A histidine on a helix, close to a strand and the loops around it, is the most distinctive residue of the site considered here. The target is the protein annotated as dinitrogenase iron-molybdenum cofactor from a Spirochaetales bacterium, possibly one domain of it, and the binder is a nanobody. All structures and binding effects below come from prediction, not measurement.

Target sequence: MKKIAVASEGSRVSDHFGLCKDFMIYSVDGARINHVEMIANPGHKPCELPEFVETTGATTLITGSMGKAAAENFHRMGIEVILGVKGESEQAVQTYLKGELESSGNICDSWICEFFEN

Starting nanobody: QVQLVESGGGLVQAGGSLRLSCAVSGRTSSNYSMGWFRQAPGKEREFVATIIGLLDSTLYADSVKGRFTISRDTAKNMVFLQMNSLKIEDTALYYCAVANGILGRKVREPDAYKYWGQGTQVTVSS

The two are predicted to dock like this:
Amino acid sequence: MKKIAVASEGSRVSDHFGLCKDFMIYSVDGARINHVEMIANPGHKPCELPEFVETTGATTLITGSMGKAAAENFHRMGIEVILGVKGESEQAVQTYLKGELESSGNICDSWICEFFEN
Amino acid sequence: QVQLVESGGGLVQAGGSLRLSCAVSGRTSSNYSMGWFRQAPGKEREFVATIIGLLDSTLYADSVKGRFTISRDTAKNMVFLQMNSLKIEDTALYYCAVANGILGRKVREPDAYKYWGQGTQVTVSS
């Protein structure tokens, strides 16, 4: 059973990975969503959050923007990242499962990670 | 809609070099990763190398590390594979492929790549 994480603000995809309120963890079987778990953002620095997401068992992370350091960490961990996503979290996951969700936009400058890298 | 055209294949002696090119046209995204796969007769399509979009990180199959170099020219929407120290077992049809986003563990999987070229033949002789 595959797990897909969404950086969320309520029921919606968060504009900013590191500043999301929650991670919604979708457990999926093929094209079907079996279960959704909401886990509060632990408040770590944004560049440290990829390790937290890894512990959920998610192999895909969906979000709006993301800093370069976090993206590099997800890449190193072998976690797929879909950027530039807006709208309802569940709809984004359903679109992803159809193979129709496209990643867009740019990795933002690492101002968030740089800001917290002390 | 994205179209990919490979070129640069041919017949080369073992120990020689070739440079493959892939021109990408149509609707493109700055987020795409670009890779090379190959298929020898009677074998499965196998991963060769990928350059990850946005990150410029490169990944190689163990069998080609140190001999092959992937690169791209973003201004021209091209990706290249410099193949040095070619071996007979490198003989295959080489495909260029693109995928959207940061692929994670899927980078080595053909199914992760949305658009494919028709392939260019590389034949290495002894």

Numbering is sequential along each chain and follows no antibody scheme. Each design is built on and compared with the baseline, the best sequence up to that point.

## Design 1: positions 55, 56, 103 and 106

The binder takes phenylalanine in place of Leu55 and glycine in place of Asp56 in CDR2, with threonine in place of Leu103 and arginine in place of Lys106 in CDR3. The starting nanobody has no reliable pose, so the old residues have no assignable partners. Against this baseline, the variant is predicted to be worse. Its own placement is also uncertain, and no single substitution can be blamed.

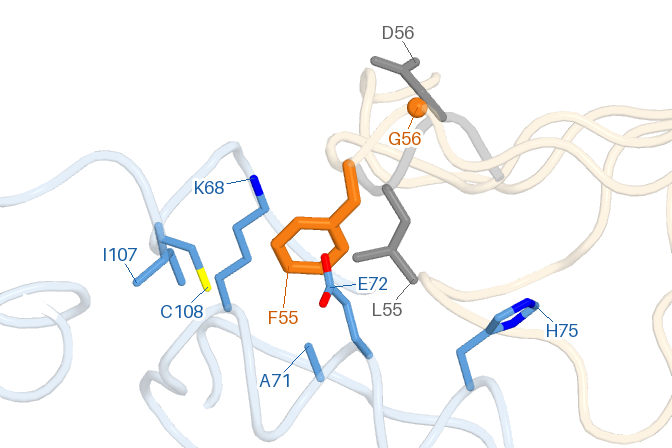
Phenylalanine in place of Leu55 and glycine in place of Asp56 near target Ala71, Glu72 and His75, with old side chains gray, new ones orange and target residues blue. Only one of the repeated predictions is pictured each time, with dashes for its possible hydrogen bonds; some don't hold up in repeat predictions, and the text doesn't count them.

## Design 2: positions 34, 54, 103 and 105

This design has leucine in place of Met34 in CDR1, isoleucine in place of Leu54 in CDR2, and alanine in place of Leu103 and proline in place of Arg105 in CDR3. The old contacts are again unknown. Placed in the baseline, the set seems unfavorable to predicted binding. No dependable pose emerges to explain why.

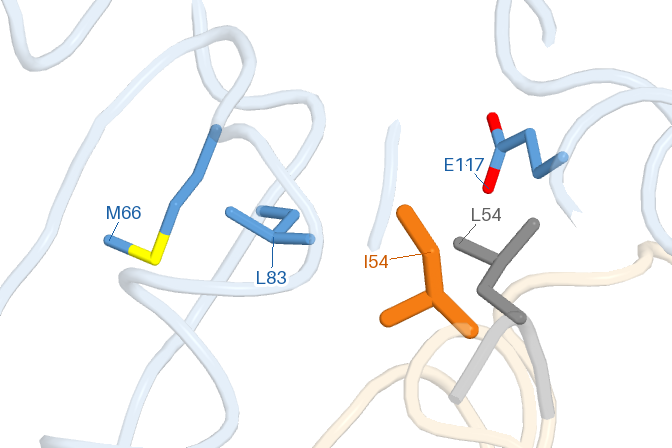
Isoleucine in place of Leu54, with the old binder laid onto the new pose and target Met66, Leu83 and Glu117 drawn.

## Design 3: position 103

Aspartate in place of binder Leu103 adds a charge to CDR3, at a position with no established partner. The prediction is that it reduces binding. The complex stays unresolved, leaving the cause open, and the starting sequence remains the baseline.

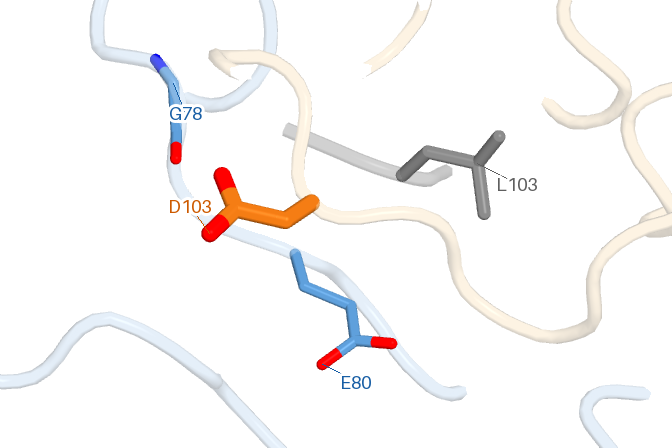
Aspartate in place of Leu103, with target Gly78 and Glu80.

## Design 4: positions 31, 32, 100 and 115

CDR1 takes leucine in place of Asn31 and aspartate in place of Tyr32, while CDR3 takes serine in place of Asn100 and histidine in place of Tyr115. None of the old residues has a defined contact. The variant is predicted to bind more strongly and becomes the baseline.

A credible pose now appears. Binder Leu31 rests against target Leu83, Asn106 and Ile107, and binder Ser100 against target Ser103. Binder His115 grazes target Glu102, while binder Asp32 has no lasting partner. Leucine plausibly suits this partly nonpolar patch better than asparagine, but the gain belongs to the substitutions as a group.

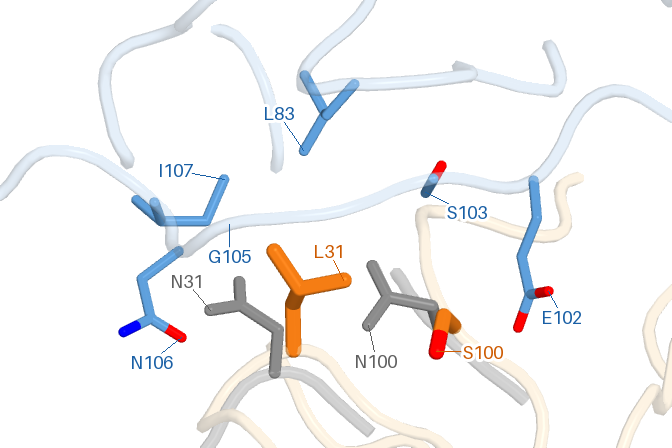
Leucine in place of Asn31 and serine in place of Asn100, with the old binder laid onto the new pose, near target Leu83, Ser103, Asn106 and Ile107.

## Design 5: position 104

Histidine in place of binder Gly104 adds a ring where CDR3 lightly brushes target Gly78, Ile79 and Glu80. Relative to the baseline, the computed result is far worse. The pose is no longer reliable. The loop may pass too close to the target to admit a side chain, or may need a backbone shape that glycine adopts most easily.

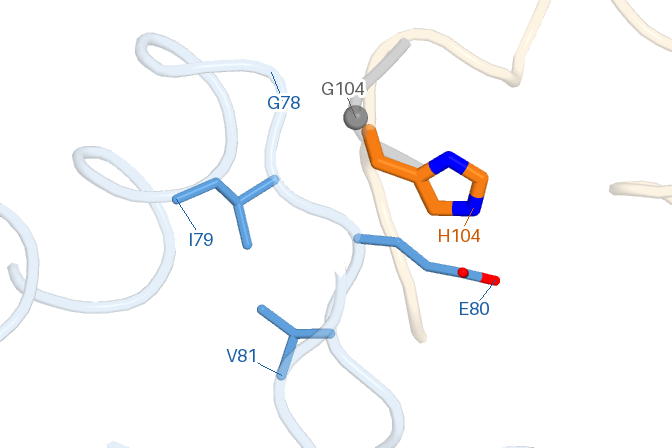
Histidine in place of Gly104, with the variant laid onto the earlier pose beside target Gly78, Ile79, Glu80 and Val81.

## Design 6: position 114

The substitution is histidine in place of binder Lys114, a CDR3 residue that lies against target Glu102. In the baseline, it seems highly unfavorable to predicted binding and is not kept. The variant cannot be placed with confidence. Histidine is shorter and mostly neutral, so it probably complements the glutamate less well than a long, positive lysine.

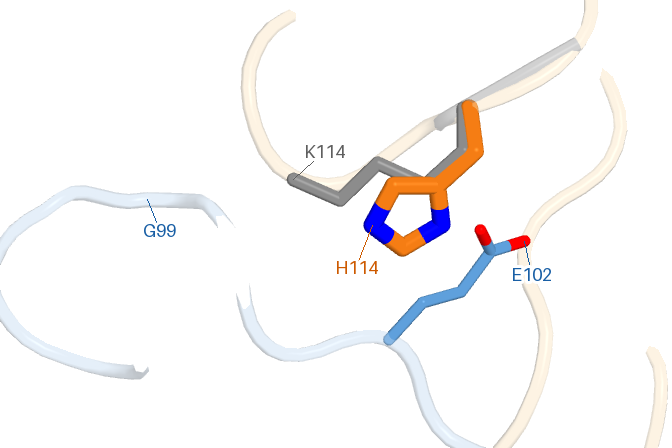
Histidine in place of Lys114, with target Gly99 and Glu102.

## Design 7: positions 52, 54, 103 and 104

CDR2 takes valine in place of Ile52 and isoleucine in place of Leu54, residues that touch target His75 and Ala71, respectively. CDR3 takes phenylalanine in place of Leu103, which skims target Glu80, and aspartate in place of Gly104, which skims target Gly78 through Glu80. The predicted effect is a large reduction in binding, and the baseline stands. No trustworthy pose remains. Losing the glycine could suffice, as in design 5, but the other substitutions may contribute.

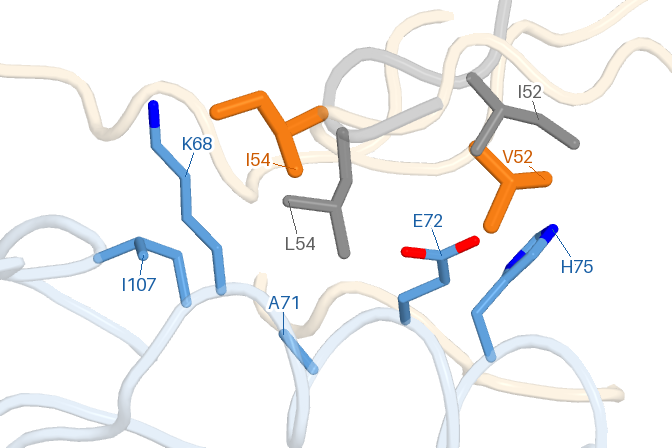
Isoleucine in place of Leu54 and valine in place of Ile52, near target Ala71, Glu72, His75 and Ile107.

## Design 8: position 105

Aspartate in place of binder Arg105 reverses a charge in CDR3. The arginine hydrogen-bonds to the backbone of target Met77, sits against target Gly78 and shares a backbone hydrogen bond with that glycine. The variant is expected to bind far more strongly and becomes the baseline.

Aspartate keeps the Gly78 contacts and gives up the Met77 bond. Elsewhere, binder Leu54 now meets target His75, the backbone of binder Gly104 hydrogen-bonds to that histidine, and binder His115 settles against target Glu102. Since aspartate gains no partner of its own, the benefit may be indirect: a short, acidic side chain could favor a loop shape that seats the neighboring residues better.

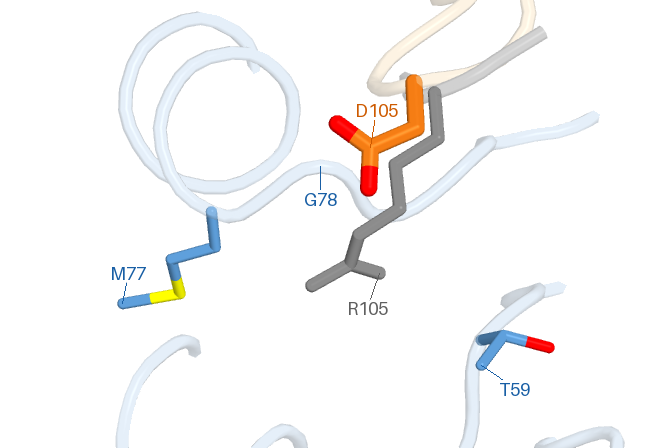
Aspartate in place of Arg105, with target Thr59, Met77 and Gly78.

## Design 9: position 111

Serine in place of binder Asp111 removes a charge from a CDR3 position with no persistent target contact. Compared with the baseline, the variant is predicted to be worse and is set aside. Serine makes no steady contact either, so the interface offers no explanation. The aspartate may help organize the loop itself.

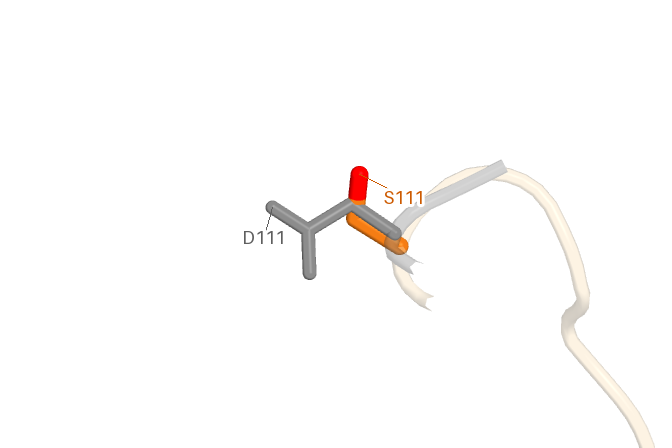
Serine in place of Asp111, with no target residue close enough to be drawn.

## Design 10: position 33

This design has asparagine in place of binder Ser33, a CDR1 residue without a steady partner on the target. The substitution appears favorable to predicted binding and is carried into the baseline. Asparagine has no steady partner either. Nearby, binder Leu31 regains contact with target Asn106, while the bond from binder Gly104 to target His75 is lost. A small repositioning of CDR1 is possible, though these contacts do not clearly account for the gain.

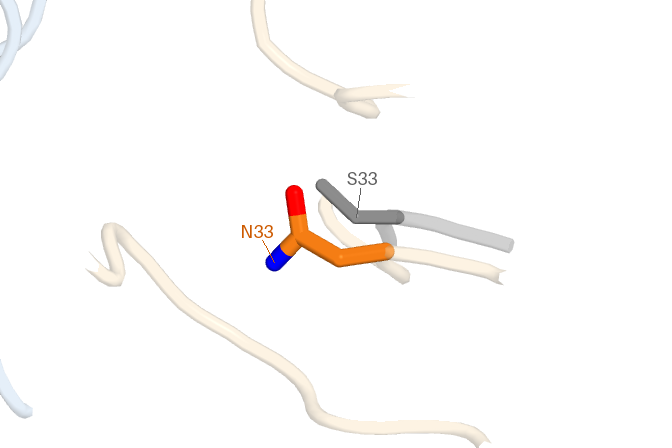
Asparagine in place of Ser33, with no target residue near enough to be shown.

## Design 11: position 30

Aspartate in place of binder Ser30 alters a CDR1 residue that hydrogen-bonds to target Asn106 through both backbone and side chain. The prediction is reduced binding, so serine stays. Aspartate only grazes Asn106, and a new bond from binder Lys114 to the backbone of target Gly99 does not compensate. The small hydroxyl, able to donate as well as accept a hydrogen bond, probably fits the asparagine better than a carboxylate does.

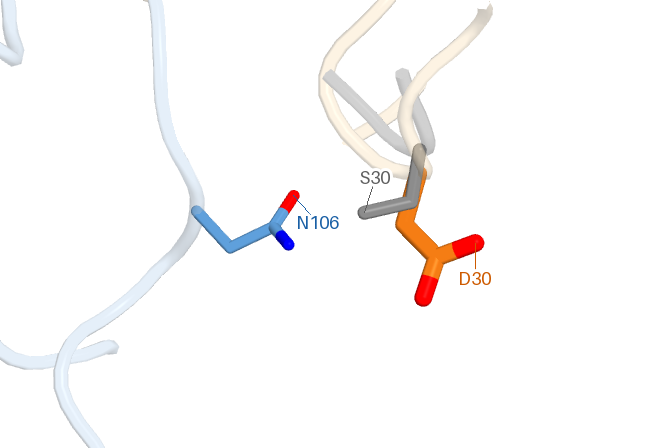
Aspartate in place of Ser30, with target Asn106.

## Design 12: position 31

Lysine in place of binder Leu31 puts a charge where the leucine lies against target Asn106 and Ile107. The variant is expected to bind less strongly and is not retained.

Lysine keeps the Asn106 contact but loses Ile107, and binder Ser29 loses its hydrogen bond to target Asn106. CDR2 also shifts: binder Leu54 leaves target Ala71 and Glu72 for Leu83 and Asn106, while binder Leu55 meets target Ala71. A branched, nonpolar side chain likely covers the isoleucine better and helps hold both loops in position.

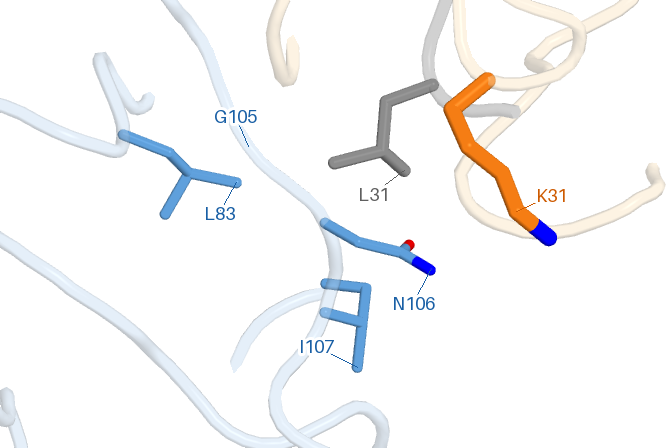
Lysine in place of Leu31, with target Leu83, Gly105, Asn106 and Ile107.

## Design 13: position 114

Threonine in place of binder Lys114 shortens the side chain that rests on target Glu102. Against the baseline, the modelled outcome is far worse, and lysine is kept. Threonine has no stable target contact, and neighboring binder His115 loses a hydrogen bond to the same glutamate. Together with design 6, this suggests that reach, positive charge or both matter here.

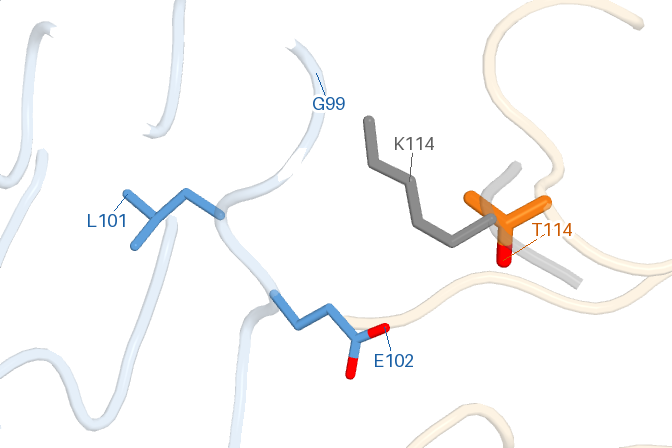
Threonine in place of Lys114, with target Gly99, Leu101 and Glu102.

## Design 14: position 105

The substitution is methionine in place of binder Asp105, which contacts target Gly78 and shares a backbone hydrogen bond with it. Placed in the baseline, it seems very unfavorable to predicted binding and is dropped. Methionine preserves both interactions, so contacts do not explain the loss. Arginine and methionine are both long and non-acidic, and both fare far worse than aspartate, which points tentatively to loop shape or electrostatics.

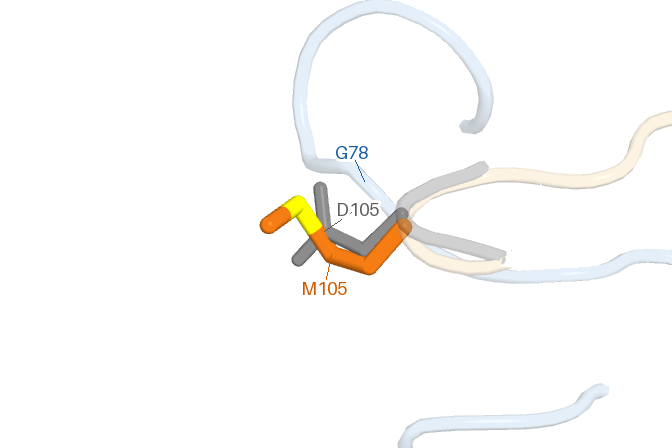
Methionine in place of Asp105, with target Gly78.

## Design 15: positions 102, 105, 107 and 115

CDR3 takes valine in place of Ile102, glutamate in place of Asp105, leucine in place of Val107 and tyrosine in place of His115. Binder Ile102 nestles against target Ala71, His75 and Val81 and forms a backbone hydrogen bond with that valine. Binder Asp105 engages target Gly78, binder His115 hydrogen-bonds to target Glu102, and binder Val107 has no regular partner.

The set is predicted to reduce binding sharply, and the baseline is unchanged. The pose becomes uncertain. Valine could underfill the nonpolar contact, and glutamate or tyrosine could disturb the polar ones, but these effects cannot be separated.

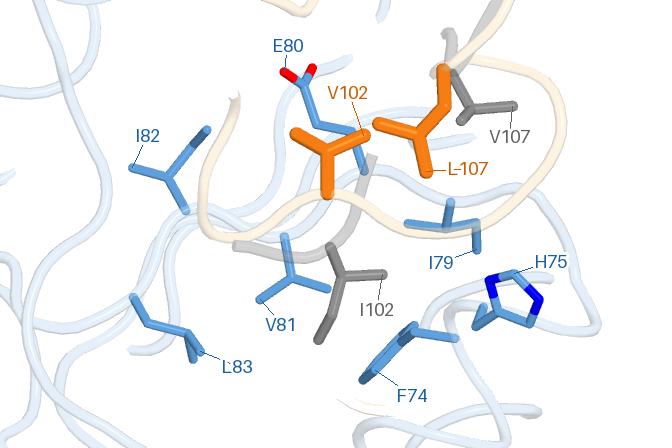
Valine in place of Ile102 and leucine in place of Val107, with the variant laid onto the earlier pose near target Phe74, His75, Glu80 and Val81.

## The resulting binder and its site

Design 10 is the best overall, with a confidently modelled interface and far better predicted binding than the start. It carries Leu31, Asp32, Asn33, Ser100, Asp105 and His115.

Final nanobody: QVQLVESGGGLVQAGGSLRLSCAVSGRTSSLDNMGWFRQAPGKEREFVATIIGLLDSTLYADSVKGRFTISRDTAKNMVFLQMNSLKIEDTALYYCAVASGILGDKVREPDAYKHWGQGTQVTVSS

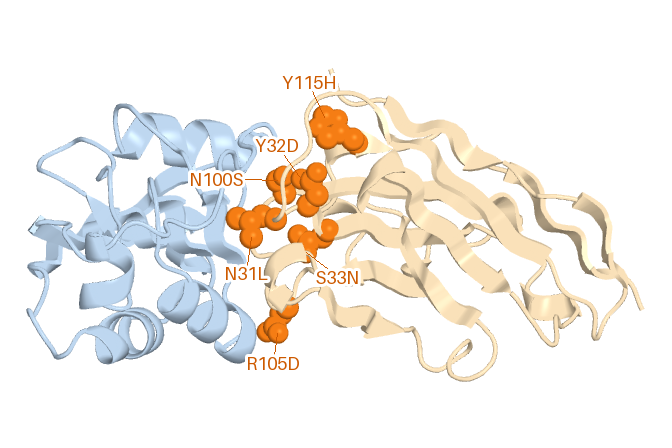
The whole final complex, with the target pale blue, the binder pale orange and side chains that differ from the start as orange spheres.

The predictions favor aliphatic side chains around target His75. Binder Ile52, Leu54, Leu55 and Ile102 all touch it and together also cover target Ala71, Glu72, Val81 and Ile107. Binder Lys106 forms a salt bridge with target Glu80 and a hydrogen bond with target Tyr96, despite lying near the like charge of target Lys2. These binder positions were changed only in groups, so their individual preferences are unsettled.

Single substitutions give firmer guidance. In CDR3, which hydrogen-bonds backbone to backbone with target Gly78 and Val81, the predictions favor glycine at binder position 104 and aspartate at 105. Facing target Glu102, they favor lysine at binder position 114, with His115 supplying a hydrogen bond alongside. At target Asn106 and Ile107, they favor a small hydroxyl at binder position 30 and nonpolar leucine at 31, supported by hydrogen bonds from binder Ser29. Binder Asn33 and Asp111 are preferred to serine even without steady target contacts.

The predictions weigh against bulk at binder position 104, long non-acidic side chains at 105, shorter neutral ones at 114, an acid at 30 and a positive charge at 31.